Design review of a minibinder against a Pontibacter DUF3823 protein

A phenylalanine on a loop stood out at this site on the target, a DUF3823 domain-containing protein from Pontibacter. The site also included tyrosines, charged loop residues and stretches of strand. The starting binder was a helical, 93-residue minibinder.

Target sequence: MLKYSLACLLMLLAFTSCRKEPNYPIEPEIEFKRIEKFTHEPNGIKTDTLTFVIGYKDGDGNLGLRPYDSRAGATDPDSQAPFNFGSPFYNNFHLKFYEQVRQPDGSLTFEPFRGGFELQQRFPRISTDERVEPLEGEIRFKYVITALEVDPGTVLRFEAFIYDRQLPVPNKSNVVVSEPVTLLVE

Starting binder: SAIQELIEEIKEFLREVAPDDEDDLAVADKELDEAGEEKGGVLNAIEQALAVISKLRQLLKGFLADKIPDEEVEEIILAFAKKAVEAGKKEQQ

Predicted starting complex, target first:
């Protein structure tokens, strides 16, 4: 009985020791959850509305940027350097497009779409100012593409990352890869 | 070129939307010019013109988001995408 009591205490201490303080990485961590595709035909032109769903974890509550204020003399830190327009950190969501192509040997590869097109957008601040929470959630990004722009049956795959608001240099997340999606078909 | 004429038309449109945003317009001009550059023969002329449209969509949802309602963005893009297809066809001739 007494010898098992000490072992139980050590096991309890080990369990409490395994519960780290919330030590989320200084770099945000993301997952490519899914792509939601809505195929429709506004004005007679076949169109896909894609929604990219990105899961995130961030331990210091510094994800997102307020909408850019384009007025001269804007005072919002989210509209000033390094988040000014023209900066590599202006947009905090980056998505590279890859197109599946058939090679001369018959193999299928993913090559940079249109010479390396990237979708870049801002997503809004996730937490209220000066709070550390929330630490997990999802961010959604929309992109519209039409049959004027690509042939139906075109297969795309995407690579995504985000930036946080860390200064003087924002942290870059891990890069995540999506499942492929076939465009402009049901 | 027909693609450069498309780019200049887009630049003029952006100045109608945001006439006072001189520094931001200069950045946008550079990004549009870069989007329209030939990528070592990788893209045909229609694809080059459509790369410009993809950049325009990004700009409209980006630094111009406070000036153009979201519901109007795709109408504007459709109009310019039709022009881009025409410009690419002209360039191929």
């Amino acid at each position: 009985m007494l010898k098992y009591s000490l072992a139980c205490l050590l096991m309890l201490l080990a369990f409490t020791s395994c519960r780290k303080e919330p030590n989320y990485p200084i770099e945000p961590e993301i997952e490519f959850k899914r792509i939601e595709k809505f195929t429709h035909e506004p004005n007679g032109i076949k169109t896909d509305t894609l929604t990219f769903v990105i899961g995130y974890k961030d331990g210091d509550g510094n994800l997102g940027l307020r909408p850019y204020d384009s007025r001269a003399g804007a005072t919002d830190p989210d509209s000033q350097a390094p988040f000014n327009f023209g900066s590599p950190f202006y947009n905090n969501f980056h998505l590279k497009f890859y197109e599946q192509v058939r090679q001369p040997d018959g193999s299928l590869t993913f090559e940079p779409f249109r010479g390396g097109f990237e979708l870049q957008q801002r997503f809004p601040r996730i937490s209220t100012d000066e709070r550390v929470e929330p630490l997990e959630g999802e961010i959604r990004f929309k992109y519209v593409i039409t049959a004027l722009e690509v042939d139906p049956g075109t297969v795309l795959r995407f690579e995504a990352f985000i930036y946080d608001r860390q200064l003087p240099v924002p942290n870059k997340s891990n890069v995540v890869v999506s499942e492929p999606v076939t465009l402009l078909v049901e | 070129s027909a693609i450069q004429e498309l780019i200049e038309e887009i630049k003029e449109f952006l100045r109608e939307v945001a006439p006072d945003d001189e520094d931001d317009l200069a950045v946008a001009d550079k990004e549009l010019d870069e989007a329209g550059e030939e990528k070592g023969g990788v893209l045909n002329a229609i694809e080059q013109a459509l790369a410009v449209i993809s950049k325009l969509r990004q700009l409209l949802k980006g630094f111009l988001a406070d000036k153009i309602p979201d519901e109007e963005v795709e109408e504007i893009i459709l109009a310019f995408a039709k022009k881009a297809v025409e410009a690419g066809k002209k360039e191929q001739q």

All structures and binding outcomes here came from computation, not measurement.

The binder's second and third helices and a loop met that phenylalanine, target Phe85. Its third helix also faced target Arg114, Phe117, Tyr143 and Glu149, and its fourth reached target Ile45 and Val144. Each variant was built from, and compared with, the best design so far, called the reference. Edited residues always belong to the binder.

Variant 1 combined Lys39Phe, Ala81Leu and Lys89Glu. Loop residue Lys39 had grazed target Gly115; in helix 4, Ala81 had grazed target Leu148 and Lys89 had no steady partner. According to the prediction, the binder held the target about as well as before, so the reference stayed. Phe39 lay against target Arg114 and Gly115, and Leu81 against target Leu148 and Glu149, but the added contact brought no evident benefit.

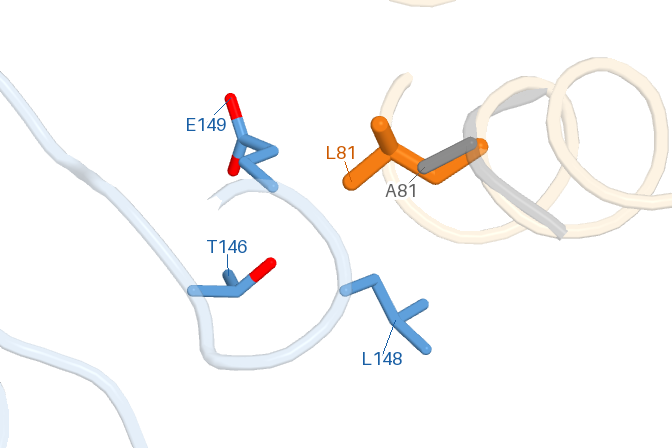
Ala81Leu is shown with the old side chain gray, the new one orange, and target Thr146, Leu148 and Glu149 blue. These views use one predicted model apiece and draw its polar contacts as dashes; the discussion ignores those that don't recur across predictions.

Variant 2 made Ser54Val and Arg57Tyr in helix 3. Ser54 had rested on target Phe117, while Arg57 had hydrogen-bonded to target Tyr143 and the Val144 backbone and formed a salt bridge with target Glu149. The edits sharply reduced predicted binding and were dropped. No reliable pose emerged, but tyrosine cannot replace arginine's charge pairing, a plausible cause.

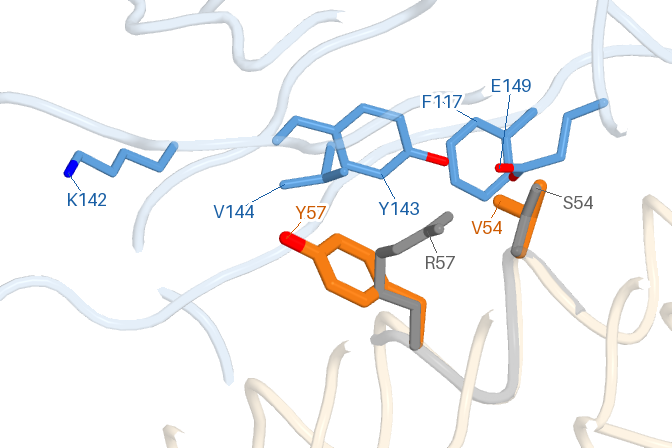
Arg57Tyr and Ser54Val are shown with target Phe117, Tyr143, Val144 and Glu149.

Variant 3 carried Glu47Asn, Phe63Gln and Glu74Ile. Glu47 had touched target Arg114, and Glu74 target Val144. Loop residue Phe63 had nestled against target Tyr68 and Phe85, its backbone hydrogen-bonded to target Tyr90. Computed affinity fell steeply, and the reference stood. The binder could not be placed confidently; lost aromatic packing was one possible reason.

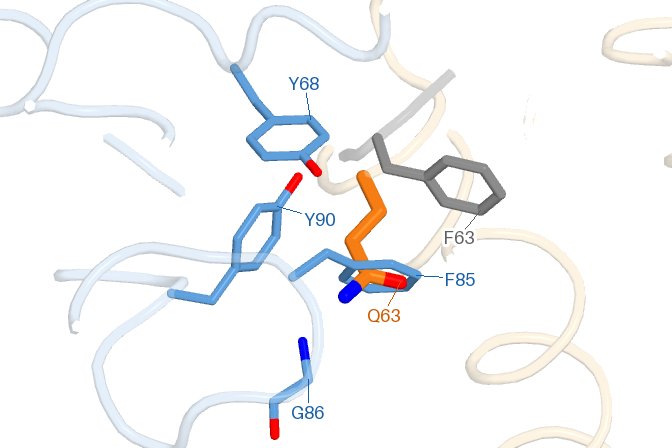
Phe63Gln is shown with target Tyr68, Phe85 and Tyr90.

Variant 4 paired Ala28Pro with Arg57Ile. Ala28, in helix 2, had brushed target Phe85, and Arg57 had engaged target Tyr143, Val144 and Glu149. The variant was predicted to grip far more loosely than the reference and was discarded. Its pose was uncertain. Proline may have disrupted the helix, and isoleucine offered none of arginine's polar bonds.

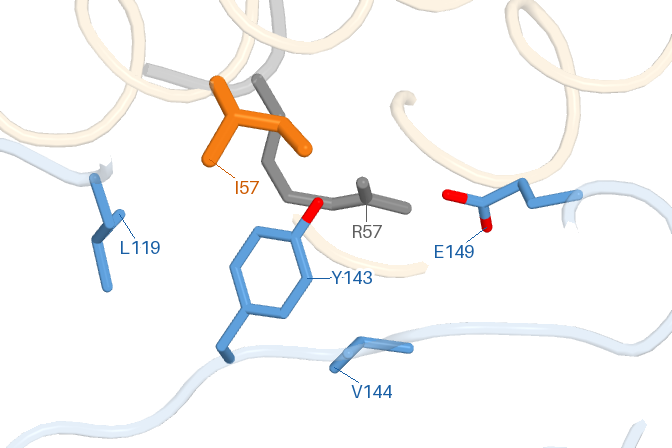
Arg57Ile is shown with target Tyr143, Val144 and Glu149.

Variant 5 made Asp24Leu, Glu47Phe and Leu59Val. Asp24 had hydrogen-bonded to target Tyr68 and, like Leu59, touched target Phe85; Glu47 had met target Arg114. The prediction made this binder much worse at holding the target, and it was set aside. Without a dependable pose, the missing hydrogen bond, lost charges and shorter side chain at 59 all remained suspects.

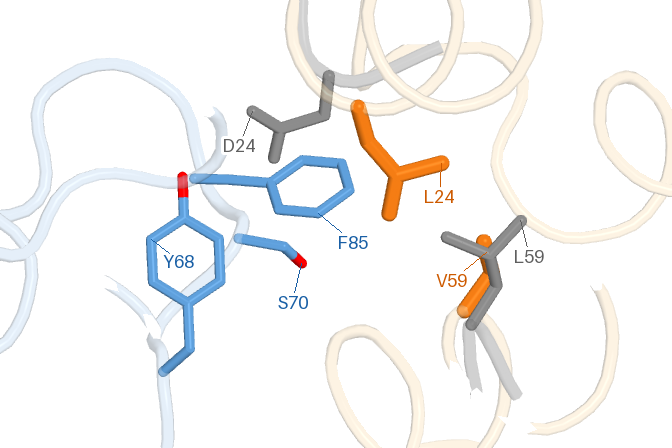
Asp24Leu and Leu59Val are shown with target Tyr68, Ser70 and Phe85.

Variant 6 combined Lys55Met, Phe63Ile and Asp66Ser. Lys55 had skimmed target Phe117, and Asp66 target Tyr68 and Ser70, while Phe63 had sat against target Tyr68 and Phe85. The edits greatly reduced modelled binding and were not kept. No clear pose formed, though isoleucine may have been a poor substitute for a flat ring among aromatic neighbours.

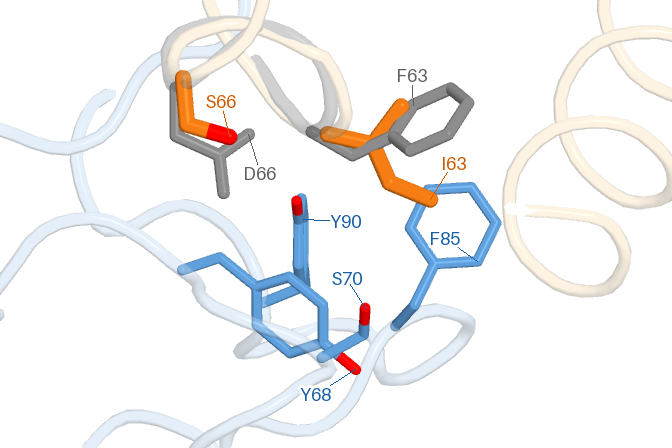
Phe63Ile and Asp66Ser are shown with target Tyr68, Ser70, Phe85 and Tyr90.

Variant 7 carried Asp21Arg, Leu50Tyr and Lys55Ser. Leu50, in helix 3, had leaned on target Glu149; Asp21 and Lys55 had only brushed target Ser70 and Phe117, respectively. Predicted affinity dropped far below that of the reference, which stayed. Tyrosine might have crowded position 50, but the pose was too uncertain to tell.

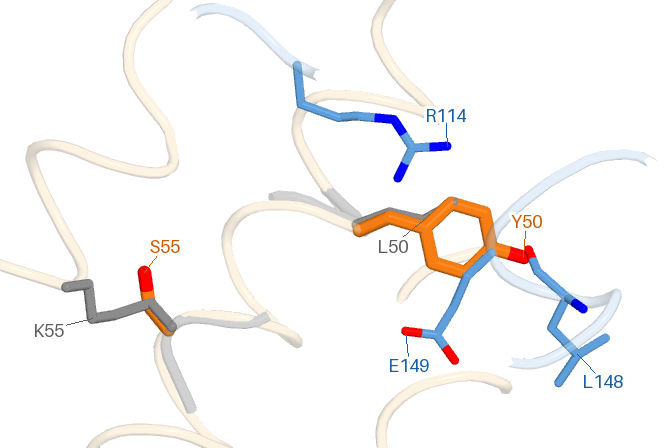
Leu50Tyr and Lys55Ser are shown with target Arg114, Leu148 and Glu149.

Variant 8 made Gln58Phe in helix 3 and Glu74Asp in helix 4, where the old residues had touched target Gln120 and Val144, respectively. Its expected grip was far looser than the reference's, and it was dropped. No trustworthy pose emerged; a bulky ring may have suited the polar surface at target Gln120 poorly.

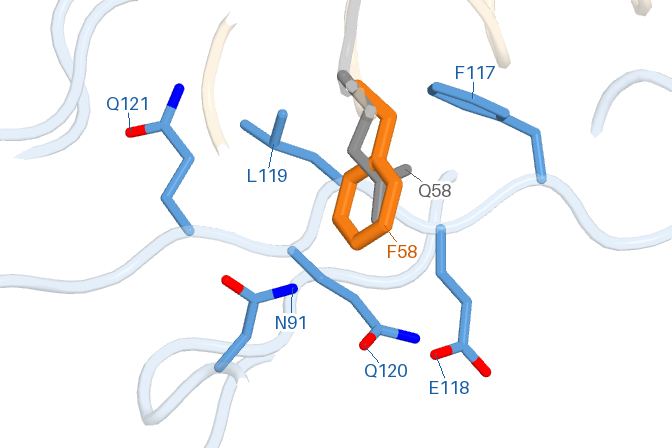
Gln58Phe is shown with target Asn91, Phe117 and Gln120.

Variant 9 combined Glu47Asp, Gln58Glu and Ala81Leu. The old residues had touched target Arg114, Gln120 and, faintly, Leu148, respectively. According to the prediction, this binder held the target better, and it became the reference. Asp47 formed a salt bridge with target Arg114, Glu58 stayed against target Gln120, and Leu81 reached target Leu148 and Glu149. The salt bridge was a plausible contributor, since Leu81 had shown no net benefit in variant 1, but no edit was isolated.

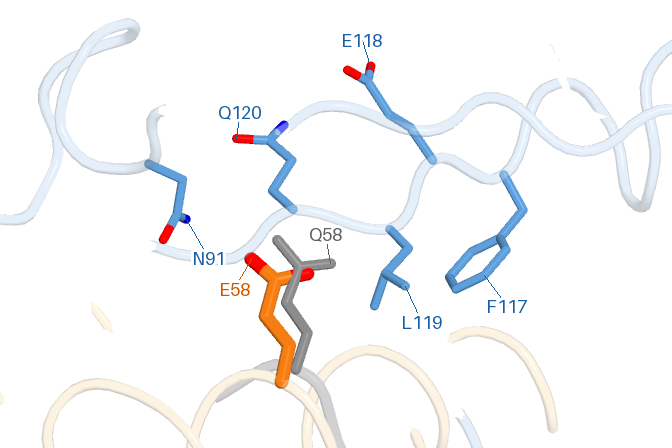
Gln58Glu is shown with target Asn91, Phe117 and Gln120.

Variant 10 paired Glu31Met in helix 2 with Val42Tyr in a loop. Glu31 had grazed target Phe85 and Gly86, and Val42 target Gly115. The edits cut computed binding heavily and were discarded. Met31 settled on target Phe85, while Tyr42 hardly reached target Arg114. Binder Asp24 traded its hydrogen bond from target Tyr68 to Ser70 and left Phe85, and binder Leu43 left target Arg114, suggesting an unfavourable shift across the interface.

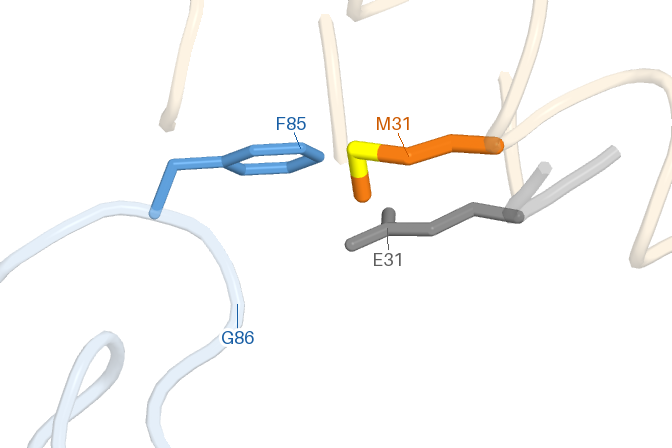
Glu31Met is shown with target Phe85 and Gly86.

Variant 11 made Glu31Phe and Glu74Asp. Glu31 had lain at the edge of target Phe85 and Gly86, and Glu74 against target Val144. Predicted affinity was roughly preserved, and the reference stayed. Phe31 packed against both loop residues, but Asp74 scarcely reached target Val144 and binder Leu81 lost target Leu148, so gains and losses may have cancelled. Tolerance of Asp74 here cast more suspicion on Gln58Phe in variant 8.

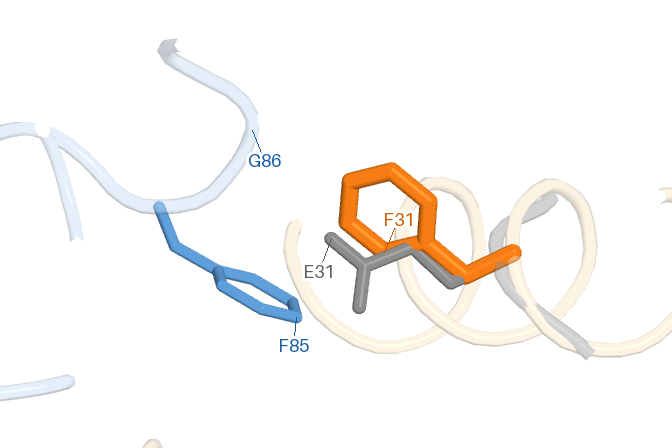
Glu31Phe is shown with target Phe85 and Gly86.

Variant 12 carried Leu43Thr and Asp47Glu. Both old residues had pressed against target Arg114, Asp47 also through its salt bridge. The variant was predicted to grip more loosely than the reference and was not kept. Thr43 made no lasting contact, and Glu47 only brushed the arginine. Since the charge was unchanged, side-chain length at 47, hydrophobic packing at 43, or both probably mattered.

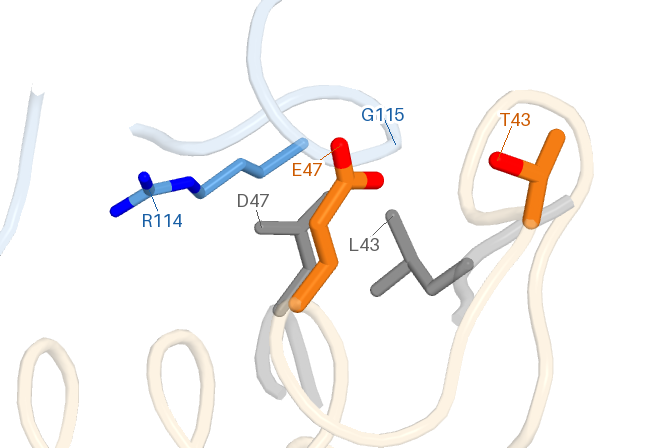
Asp47Glu and Leu43Thr are shown with target Arg114 and Gly115.

Variant 13 paired Asp24Leu with Leu50Phe. Asp24 had hydrogen-bonded to target Tyr68 and touched Phe85; Leu50 had contacted target Arg114 and Glu149. The prediction made the binder much worse at holding the target, so the reference stood. Leu24 lay on target Ser70, and Phe50 added target Leu148. Binder Val85 displaced Leu81 as a partner of that leucine, binder Leu78 lost target Ile45, and binder Asp66 approached the like-charged target Asp69. The lost hydrogen bond and larger ring may both have unsettled the fit.

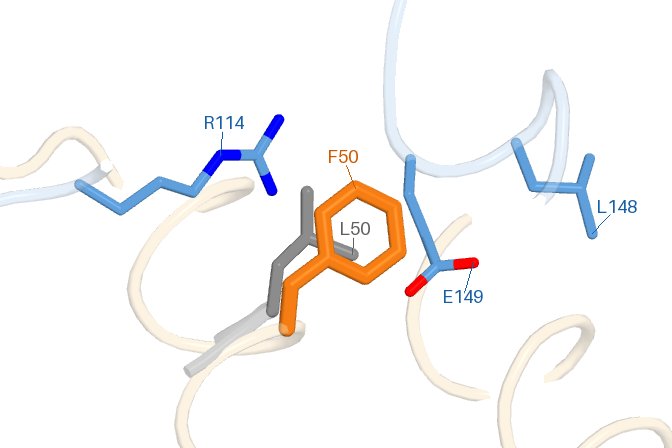
Leu50Phe is shown with target Arg114, Leu148 and Glu149.

Variant 14 made Asp24Leu and Ser54Asp. Asp24 had engaged target Tyr68 and Phe85, and Ser54 target Phe117. The edits reduced modelled binding and were dropped. Leu24 kept only target Phe85. Asp54 kept target Phe117 and formed a salt bridge with Arg114, but sat near the target's negative Glu149. Binder Phe63 and Asp66 gained contacts, whereas binder Leu43 and Asp47 lost packing on target Arg114, and binder Leu59 on target Phe85. Repulsion and lost contacts apparently outweighed the new bridge.

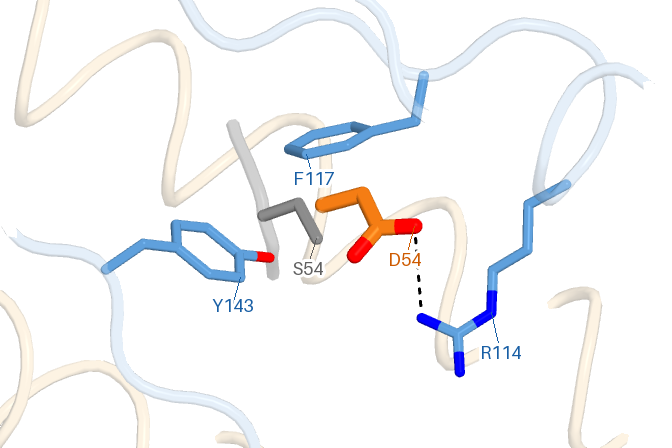
Ser54Asp is shown with target Arg114, Phe117 and Tyr143.

Variant 15 combined Glu31Gln and Ala51Val. Glu31 had skimmed target Phe85 and Gly86, while Ala51, in helix 3, had no steady partner. Computed affinity climbed, and this variant became the reference. Gln31 rested on target Phe85 and Val51 on target Arg114. Either could have helped by adding packing with little extra bulk, although contact from position 31 had not sufficed in variants 10 and 11.

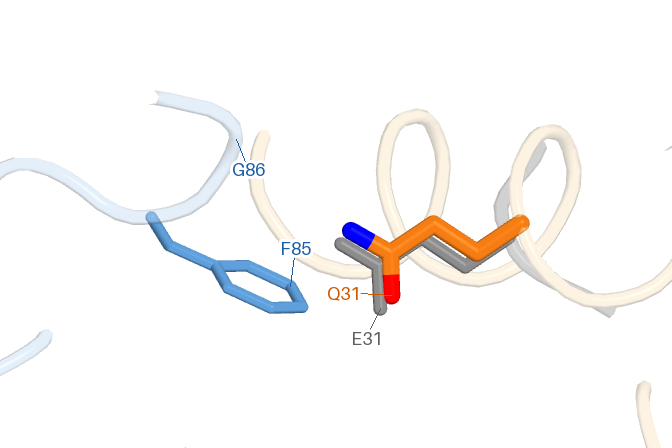
Glu31Gln is shown with target Phe85 and Gly86.

Variant 16 carried Lys39Phe and Ser54Gly. Lys39 had no stable contact in this reference, and Ser54 had touched target Phe117. The variant was expected to grip about as tightly as the reference, which stayed. Phe39 met target Gly115 and Gly116, and binder Glu58 hydrogen-bonded to the target's Gln120 backbone. Gly54 nearly lost target Phe117, perhaps offsetting those gains.

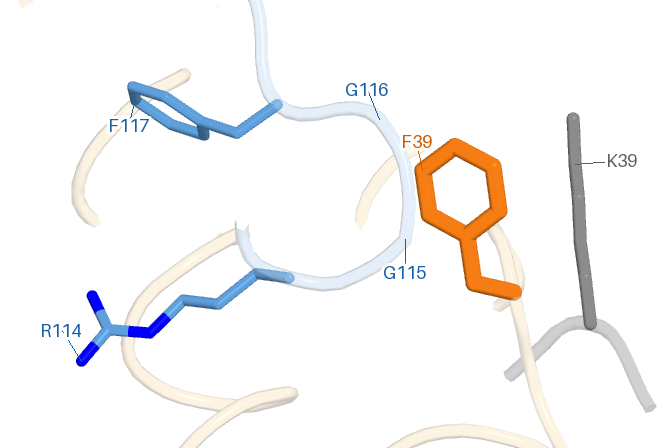
Lys39Phe is shown with target Arg114, Gly115, Gly116 and Phe117.

Variant 17 made the loop edits Asp21Leu and Lys67Arg. Asp21 had grazed target Ser70, and Lys67 had no steady partner in this reference. The edits left predicted binding much as it was and were not adopted. Leu21 rested on target Ser70 and Arg67 brushed it, contacts that were probably too peripheral to matter.

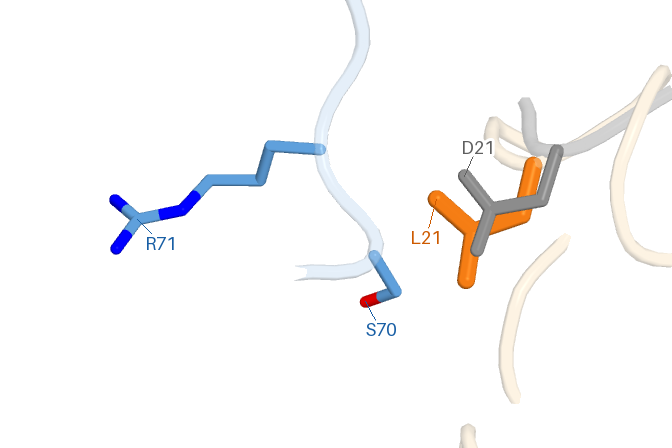
Asp21Leu is shown with target Ser70 and Arg71.

The best design overall was variant 15, carrying Glu31Gln, Glu47Asp, Ala51Val, Gln58Glu and Ala81Leu. It was predicted to bind better than the start, with a confidently modelled interface.

Final binder: SAIQELIEEIKEFLREVAPDDEDDLAVADKQLDEAGEEKGGVLNAIDQALVVISKLRELLKGFLADKIPDEEVEEIILAFLKKAVEAGKKEQQ

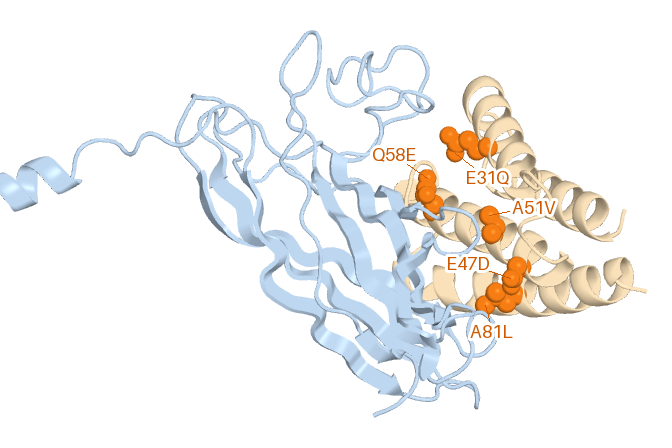
The final complex is shown with the target pale blue, the binder pale orange and side chains that differ from the start as orange spheres.

The predictions favoured a binder that engaged three parts of this target, although edits always came in groups, so each position's role remained an inference. Around target Tyr68 and Phe85, they favoured an aromatic Phe63, a hydrogen-bonding Asp24, and packing from Val27, Ala28, Gln31 and Leu59. Around target Arg114, they favoured a short acid, Asp47, supported by aliphatic Leu43, Leu50 and Val51. At target Tyr143, Val144 and Glu149, they favoured the long, positive, hydrogen-bonding Arg57, with binder Glu74, Leu78 and Leu81 extending the interface along helix 4.

The predictions disfavoured every variant that replaced binder Asp24, Arg57 or Phe63, as well as those with rings at 42, 47, 50 or 58, proline in helix 2, or an acid at 54 beside target Glu149. Edits at binder positions 39, 67 and 89 came with no clear change, and added contact alone was a poor guide to predicted binding.